# Antibody Fv edits against a DUF721 domain-containing protein

Target, a DUF721 domain-containing protein from Flavobacteriia: MSEWDERKRSGNAQPMKELVDKLMSAYQLQGKMTEMEVLSKWEEMMGKAVATRTTHLQIRMGVLILRLNSSVMRDELAHGKQIIIERVNQTAGKQIIHDVWFE

Starting Fv, numbered sequentially along each chain: VH: EVQLVQSGAEVKKPGASVKVSCKASGYRITSGPVHWVRQAPGQGLEWIGGILLLLDEIKYRQKFQGRVTMTADTSTSTVYMELSSLRSEDTAVYYCARPLIRRGSNTASYAFAVWGQGTLVTVSS VL: DVQVTQSPSSLSASVGDRVTITCRSSQSLLDSDGKNKLSWYLHKPGKAPQLLIYEASNRASGVPDRFSGSGSGTDFTLTISSLQPEDFATYYCMQDLQSPYTFGQGTKVEIK

In silico complex, binder last:
Amino acid sequence: MSEWDERKRSGNAQPMKELVDKLMSAYQLQGKMTEMEVLSKWEEMMGKAVATRTTHLQIRMGVLILRLNSSVMRDELAHGKQIIIERVNQTAGKQIIHDVWFE
Amino acid sequence: EVQLVQSGAEVKKPGASVKVSCKASGYRITSGPVHWVRQAPGQGLEWIGGILLLLDEIKYRQKFQGRVTMTADTSTSTVYMELSSLRSEDTAVYYCARPLIRRGSNTASYAFAVWGQGTLVTVSS
Amino acid sequence: DVQVTQSPSSLSASVGDRVTITCRSSQSLLDSDGKNKLSWYLHKPGKAPQLLIYEASNRASGVPDRFSGSGSGTDFTLTISSLQPEDFATYYCMQDLQSPYTFGQGTKVEIK
């Protein structure tokens, strides 16, 4: 009684593809929820002064899109890009951004 | 234009501490990055560390870690550098400096565009 | 850490001479934004350093056009096209690609 019953059948190929597709969709949804959770902690990461002046905050293709309603603060924050990247990724527990873009 | 004015020269004994101030004056200087650079006699320029007050972030060169403390007072637009456990090799002119600030750019330069006048710290027995 | 090394350590020149100073980095200074993170400073005893060139080739505000910077990657040059009496000083390059920011050892330009 060896391994003949463990062989894949053609009918099993369709359920396997559906399972892989569901796992990939769940993985992508988990990634998006991680981004949303991290960005909900923006004030905790950046402090009240920055958070109060933030008018748009979004992650797209590994880039944090950031809009501020203070041009002076925006110009100074350009010197803090690496700090922002580190704080966002540390809060996520993994690398979710590699750059910051000021709108 | 922005000016950086530093506290006066100091003479210290080995083992003491020194606290050098750097006051920004002129237009609305407040929370931008400030860095510290020193030059010992007969030596080149050496970066010590910097503070970005807007994010409460401070970086020190590793060789000064544990001996240097940088602080700021936003109400007076003043940044401080304190160096403890002074040794004779800490005798130097200490400068504060600000990097170039570019309006509307998505990139930063840490080229030091504005410098304080320097503070001579002499450590002798 | 990124190291930068200058050449020569010193030189003697006369007013009107063309002076060239080189700076070599232990790794490329070309950043992801397409800028070379290398700056040049002039330093006279008793005075604060003065920024001359940033991002390898851009003159800082108020710097005379006899000062120019060139180079990319690991090799950079400061050129003074016609040396003036006020240009006798020590010159430093600095990398600002990553902390710790590091200076070259300096090049002293002296009167011949």
């Amino acid at each position: 009684m060896s391994e003949w019953d463990e062989r894949k059948r053609s009918g099993n190929a369709q359920p396997m593809k559906e399972l892989v597709d569901k796992l990939m969709s769940a993985y992508q949804l988990q990634g998006k929820m991680t981004e949303m959770e991290v960005l909900s902690k923006w004030e905790e990461m950046m402090g009240k002064a920055v958070a109060t002046r933030t008018t748009h905050l979004q992650i797209r293709m590994g880039v944090l899109i950031l809009r501020l309603n203070s041009s002076v603060m925006r110009d100074e924050l350009a010197h803090g890009k690496q700090i922002i990247i580190e704080r966002v990724n540390q809060t996520a527990g993994k690398q979710i951004i590699h750059d910051v873009w000021f709108e | 234009e922005v000016q950086l004015v530093q506290s006066g020269a100091e003479v210290k004994k080995p083992g003491a501490s020194v606290k050098v101030s750097c006051k920004a004056s002129g237009y609305r200087i407040t929370s931008g990055p400030v860095h510290w650079v020193r030059q010992a006699p007969g030596q080149g320029l050496e970066w010590i560390g910097g503070i970005l007050l807007l994010l409460d972030e401070i970086k020190y060169r590793q060789k000064f870690q544990g001996r240097v403390t940088m602080t700021a007072d936003t109400s007076t637009s003043t940044v401080y550098m304190e160096l403890s456990s002074l040794r004779s090799e800490d005798t130097a002119v200490y400068y504060c400096a600000r990097p170039l600030i570019r309006r509307g750019s998505n990139t930063a330069s840490y080229a030091f565009a504005v410098w304080g006048q320097g503070t001579l710290v002499t450590v002798s027995s | 850490d990124v190291q930068v090394t200058q050449s020569p350590s010193s030189l003697s020149a006369s007013v009107g001479d063309r002076v060239t100073i080189t700076c070599r980095s232990s790794q490329s200074l070309l950043d992801s934004d397409g800028k070379n993170k290398l700056s040049w400073y002039l330093h006279k005893p008793g005075k604060a350093p003065q920024l001359l060139i940033y991002e390898a080739s851009n003159r800082a505000s108020g710097v005379p056009d006899r000062f120019s910077g060139s180079g990319s990657g690991t090799d950079f040059t400061l050129t003074i096209s016609s040396l003036q009496p006020e240009d006798f000083a020590t010159y430093y390059c600095m990398q600002d690609l990553q902390s710790p920011y590091t200076f070259g050892q300096g090049t002293k330009v002296e009167i011949k």

All structures and binding outcomes here were predicted by computation, and none was measured.

## Step 1: heavy P99L

Heavy P99, in CDR-H3, lay against target H79. On the prediction, I'd call heavy P99L a big loser for binding. The variant could not be placed reliably, perhaps because the loop needed proline's rigidity or lacked room for leucine.

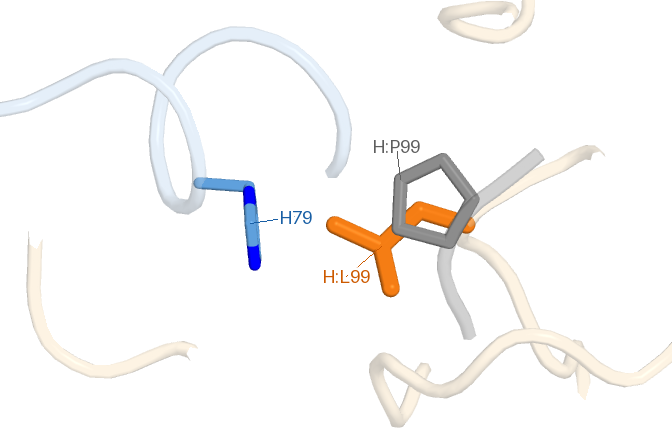
Heavy P99L beside target H79, with the old side chain gray, the new one orange and the target blue. These views use one predicted model apiece and draw its polar contacts as dashes; only those that persist from model to model count as bonds in the text.

## Step 2: heavy G32R + S105I + S109Q

Heavy G32 grazed target E76, while heavy S105 and S109 made backbone hydrogen bonds to target R74 and H79, respectively. The predicted binding verdict: much worsened. No dependable complex emerged to show which larger side chain was responsible.

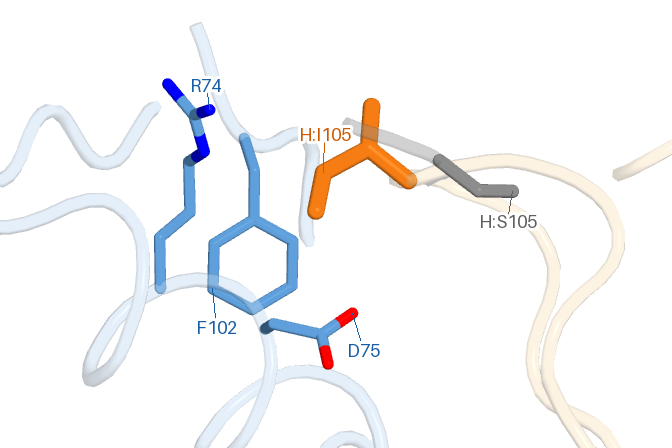
Heavy S105I with target R74, D75 and F102.

## Step 3: heavy E57Y + light D33Y

Heavy E57, in CDR-H2, touched target I83 and formed a salt bridge with R87; light D33, in CDR-L1, had no stable contact. Compared with the start, the pair was predicted to enhance affinity greatly and was carried forward.

Heavy Y57 kept target I83 but lost the salt bridge, while light Y33 hydrogen-bonded to target K81 and D99. Tyrosine plausibly offered more nonpolar surface at the first site, and longer reach without charge repulsion at the second.

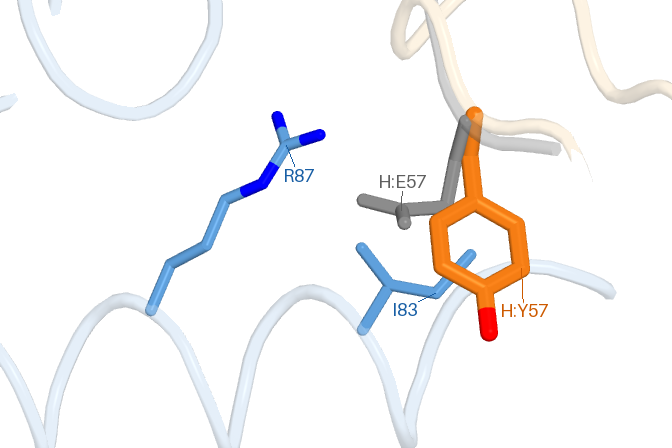
Heavy E57Y with target I83 and R87.

## Step 4: heavy N106S + A108S

Heavy N106 rested on target W101 and F102, with hydrogen bonds involving backbone to K81 and F102; heavy A108 touched target H79. For these CDR-H3 edits, the model expected binding to fall sharply. It found no trustworthy pose. Serine may have been too short to replace asparagine against the target's strand.

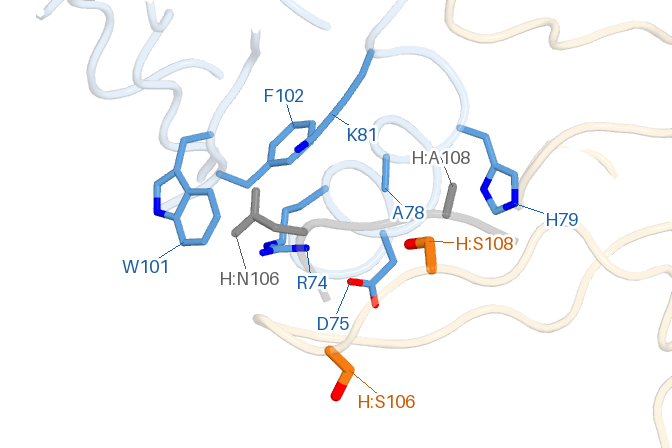
Heavy N106S + A108S, laid onto the earlier pose, with target H79, K81, W101 and F102.

## Step 5: heavy R102H + heavy N106W + light Y33H

Heavy R102 brushed target D75, heavy N106 held the target's strand, and light Y33 bonded to target K81 and D99. I'd call this set a major loser for predicted binding. Its placement was uncertain; tryptophan's bulk or histidine's shorter reach could have disrupted the hydrogen bonds.

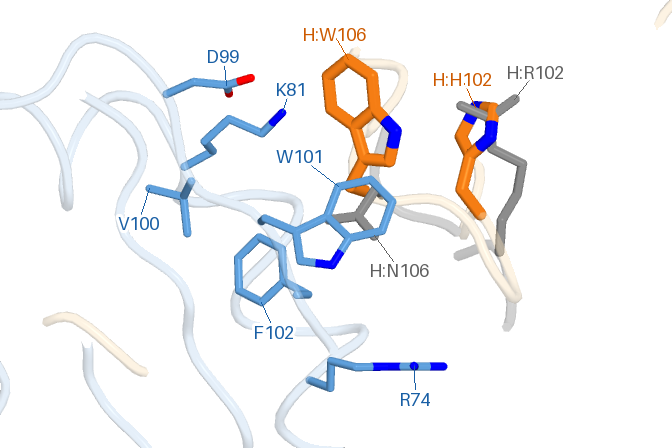
Heavy N106W + R102H with target K81, W101 and F102.

## Step 6: heavy L54N + I101L

Heavy L54, in CDR-H2, nestled against target V50, M73 and L77; heavy I101, in CDR-H3, met target D75. The computed verdict on binding: much worsened. Heavy N54 bonded to target E76 instead, and heavy L101 only skimmed target H79. Abandoning the hydrophobic patch was a likely cost, though neither edit was tested alone.

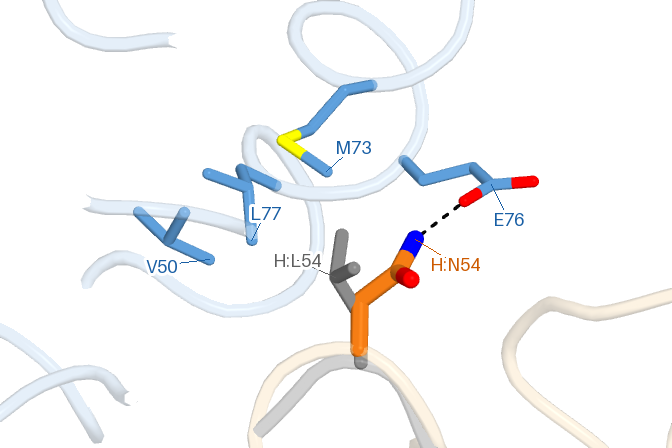
Heavy L54N with target V50, M73, E76 and L77.

## Step 7: heavy P33F

Heavy P33, in CDR-H1, sat against target H79. Compared with the best design so far, heavy P33F was predicted to enhance affinity and was kept. The phenylalanine reached both target H79 and I83, and heavy A108 gained target A78. Covering more of the helix probably outweighed lost contacts with target E76 and G80.

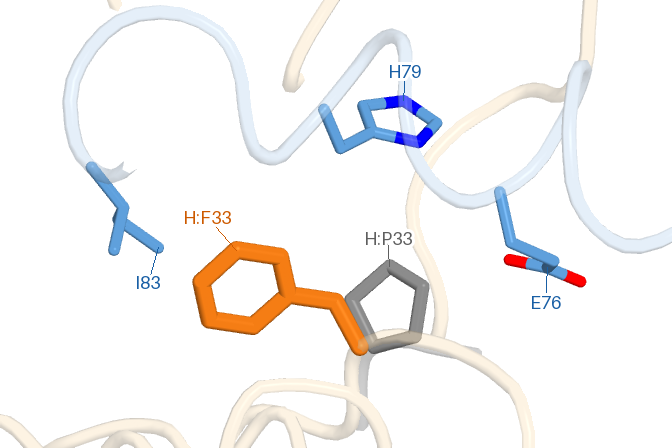
Heavy P33F with target E76, H79 and I83.

## Step 8: heavy Y27D + L52R + G104S

Heavy Y27 hydrogen-bonded to target E76, heavy L52 grazed target G80 and I83, and heavy G104 made backbone bonds to target R74 and D75. The model expected binding to fall steeply.

Heavy R52 bonded to the target backbone at E76 and H79, but heavy D27 lost contact, heavy S104 lost target R74, and heavy F33 left target I83. Fitting arginine into CDR-H2 may have displaced neighboring loops.

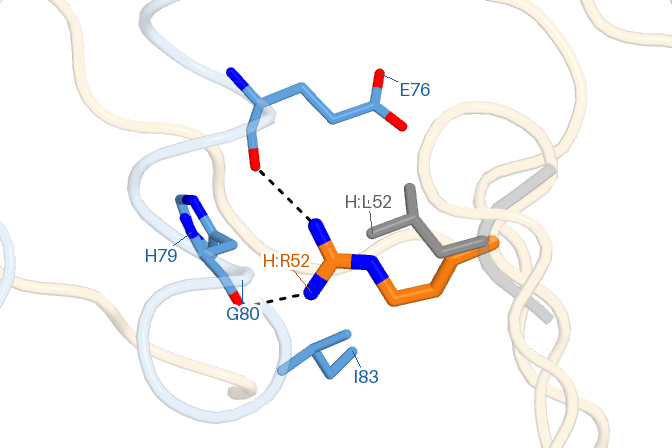
Heavy L52R with target E76, H79, G80 and I83.

## Step 9: heavy Y57E + N106Q

Heavy Y57 leaned on target I83, and heavy N106 engaged target K81, W101 and F102. As modelled, I'd call the pair a loser for binding by a wide margin. Heavy E57 regained its salt bridge and heavy Q106 kept asparagine's partners, while heavy F33 lost target I83. These contacts did not readily explain so large a drop.

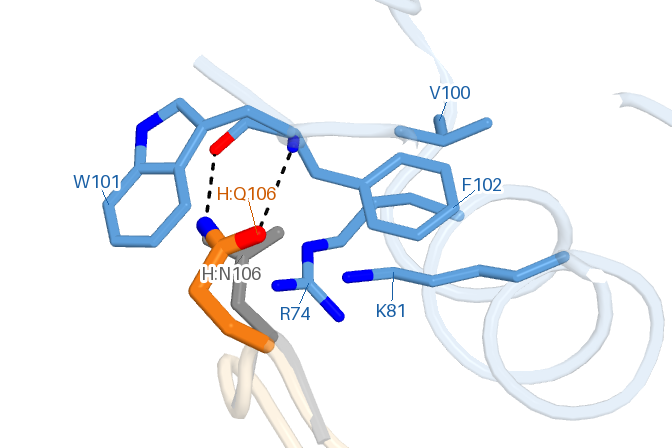
Heavy N106Q with target K81, W101 and F102.

## Step 10: heavy R102K

Heavy R102 made only glancing contact with target D75. The predicted binding verdict: steady, and the edit was not adopted. Lysine kept both the charge and the faint contact, suggesting a peripheral position.

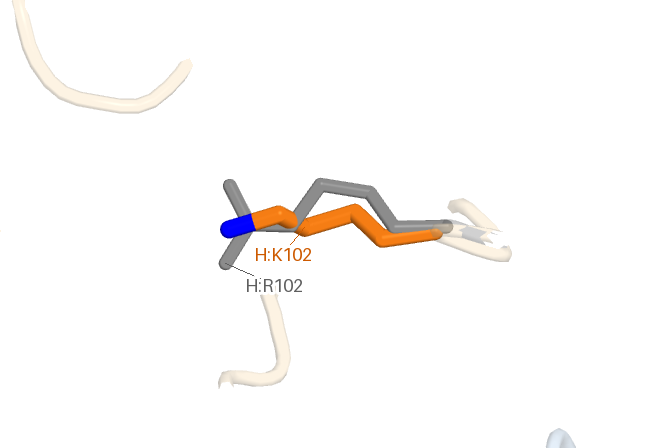
Heavy R102K, with no target residue close enough to draw.

## Step 11: heavy G32Y + I101N + A108T

Heavy G32 brushed target E76, heavy I101 skimmed target D75, E76 and H79, and heavy A108 fitted against target A78 and H79. Against the best design so far, the trio was predicted to reduce affinity greatly.

Heavy Y32 met target H79, but heavy F33 and T108 lost it, and heavy L54 left target V50 and M73. Added bulk possibly shifted the fit, despite new bonds to target E76.

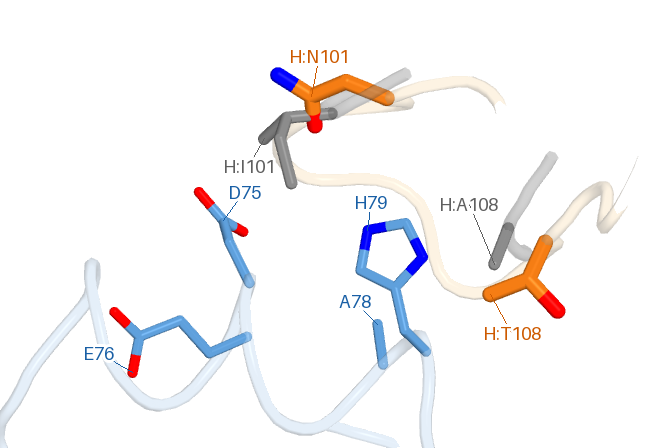
Heavy A108T + I101N with target D75, E76, A78 and H79.

## Step 12: heavy S105Q

Heavy S105 made a backbone hydrogen bond to target R74. The model expected binding to hold, and serine stayed. Glutamine preserved the bond, which presumably depended little on the side chain.

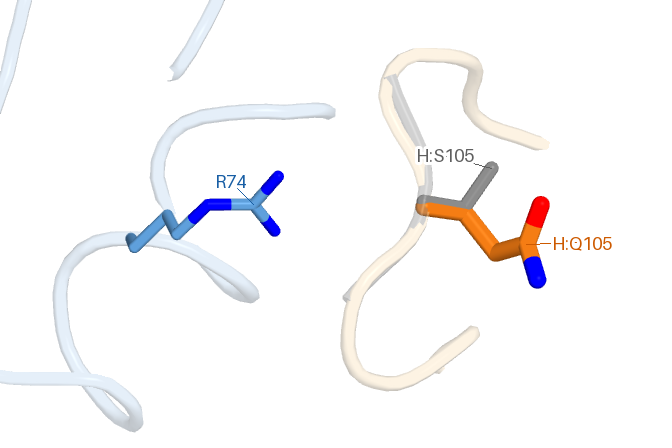
Heavy S105Q with target R74.

## Step 13: heavy S31R + Y57I + L100I

Heavy S31 grazed target E76, heavy Y57 covered target I83, and heavy L100 made a backbone bond to target H79. I'd call the combination a big loser for computed binding. Heavy R31 made only faint contacts, heavy I57 touched target I83 and R87, and heavy I100 kept the bond. Heavy F33 lost target I83, hinting that tyrosine had helped seat it.

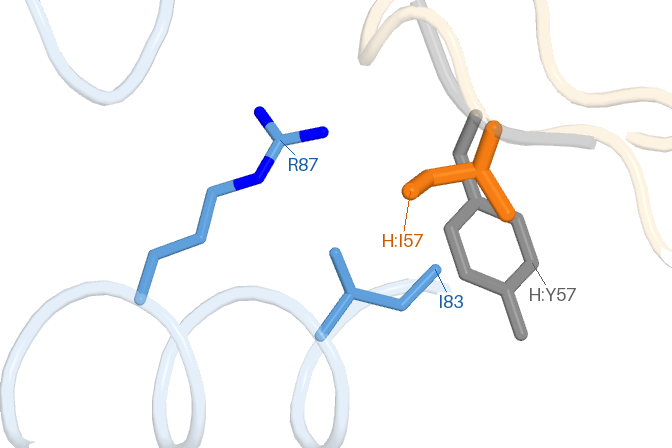
Heavy Y57I with target I83 and R87.

## Step 14: heavy S105D + N106S + Y110R

Heavy S105 bonded to target R74, heavy N106 gripped the target's strand, and heavy Y110 lay on target H79 and bonded to its backbone. The modelled binding verdict: much worsened. All three positions lost their hydrogen bonds, and heavy G104 lost target R74. CDR-H3 appeared to have loosened, with no single edit clearly to blame.

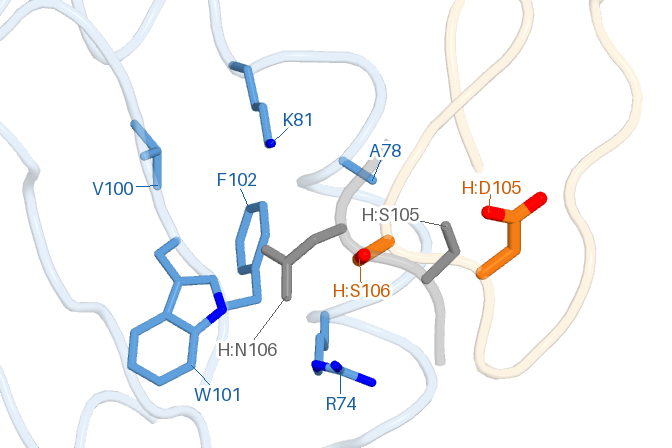
Heavy N106S + S105D with target R74, A78, K81 and F102.

## Step 15: heavy L100I + R102K

Heavy L100 had a backbone bond to target H79, and heavy R102 brushed target D75. Compared with the best design so far, the pair was predicted to preserve affinity and was not kept. Both contacts survived, as seemed reasonable for conservative swaps of little-engaged side chains.

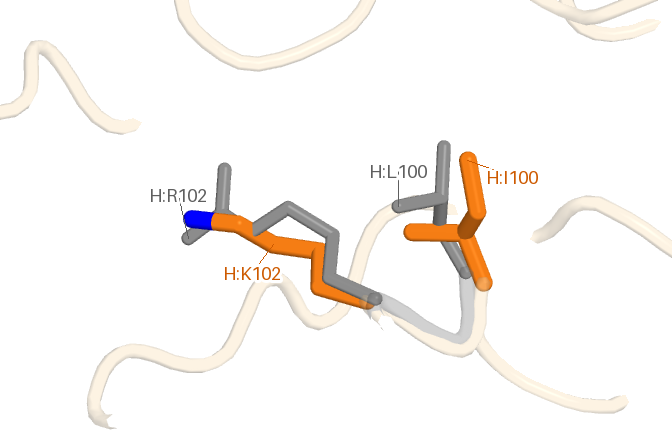
Heavy L100I + R102K, with no target residue near enough to show.

## Step 16: heavy Y57E + L100I

Heavy Y57 rested on target I83, and heavy L100 bonded to target H79. The model expected binding to fall. Both contacts persisted and the salt bridge to target R87 returned, but heavy F33 again lost target I83. Since heavy L100I had been tolerated in step 15, removing tyrosine was the likelier cause.

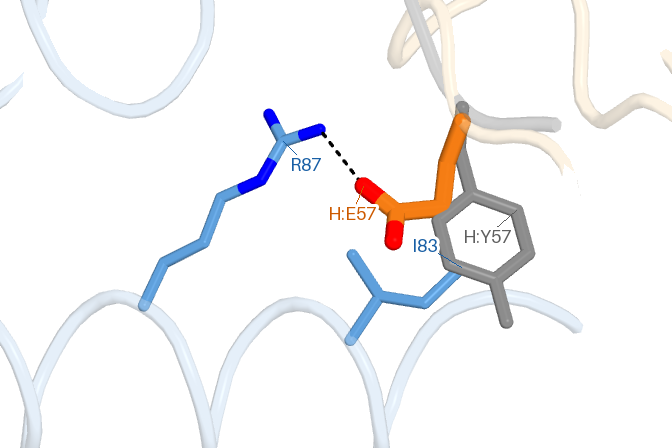
Heavy Y57E with target I83 and R87.

## Step 17: heavy Y110E

Heavy Y110, in CDR-H3, contacted target H79 and bonded to its backbone. I'd call the edit neutral for predicted binding, and it was set aside. Glutamate still touched and hydrogen-bonded to target H79, although heavy S109 lost its own bond there. The ring seemed dispensable.

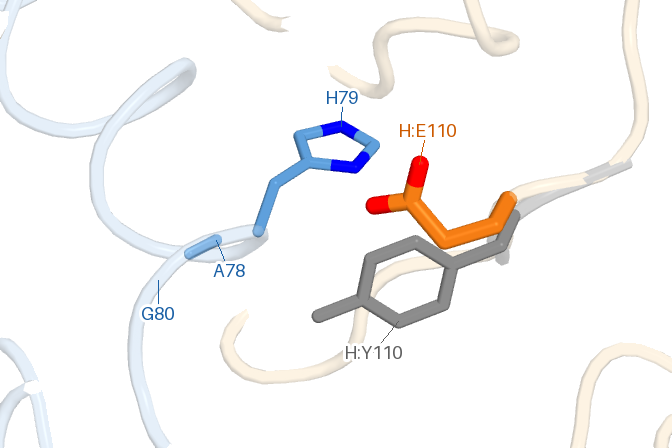
Heavy Y110E with target A78, H79 and G80.

## Step 18: heavy S31G + R102K + Y110Q

Heavy S31 and R102 lightly touched target E76 and D75, respectively, and heavy Y110 held target H79. The predicted binding verdict: improved, and all three edits were kept.

Heavy G31 had no stable contact, heavy K102 still grazed target D75, and heavy Q110 lay on target H79 without a hydrogen bond. Heavy N106 gained a bond to target K81, while heavy L54 lost target V50. The loops may have settled differently, but the contacts left the gain largely unexplained.

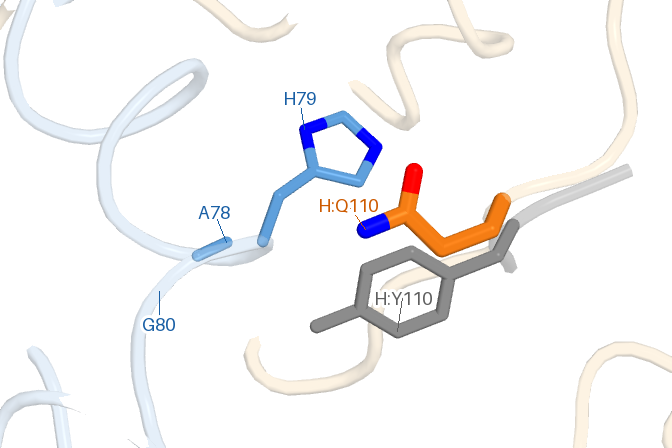
Heavy Y110Q with target A78, H79 and G80.

## Heavy S31G + P33F + E57Y + R102K + Y110Q, with light D33Y

The best design overall combined steps 3, 7 and 18 and was predicted to bind far better than the start, with a confidently modelled interface.

Final Fv: VH: EVQLVQSGAEVKKPGASVKVSCKASGYRITGGFVHWVRQAPGQGLEWIGGILLLLDYIKYRQKFQGRVTMTADTSTSTVYMELSSLRSEDTAVYYCARPLIKRGSNTASQAFAVWGQGTLVTVSS VL: DVQVTQSPSSLSASVGDRVTITCRSSQSLLDSYGKNKLSWYLHKPGKAPQLLIYEASNRASGVPDRFSGSGSGTDFTLTISSLQPEDFATYYCMQDLQSPYTFGQGTKVEIK

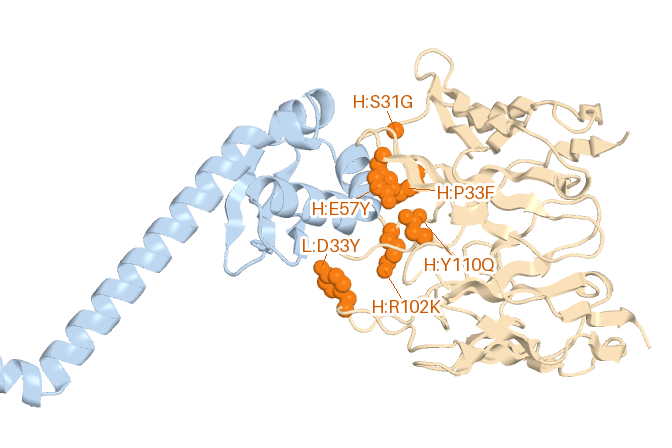
The final complex, with the target pale blue, the binder pale orange and the changed side chains as orange spheres.

## What this target wants from a binder

The predictions favored nonpolar coverage of the target's helices: aromatics at heavy 33 and 57 around target H79 and I83, and leucines at heavy 54 and 55 against target M46, M73 and L77. Near target K81 and the D99–F102 strand, they favored hydrogen bonding by asparagine at heavy 106 and tyrosine at light 33.

In CDR-H3, they favored keeping heavy P99, small residues at heavy 104 and 108, and the backbone bonds to target R74, D75 and H79. Heavy 100 and 102 tolerated conservative swaps, heavy 105 took glutamine, and heavy 110 took glutamate or glutamine.

They argued against replacing heavy N106 or Y57, making heavy 54 polar, or enlarging heavy G32, although each of these warnings came from combined edits.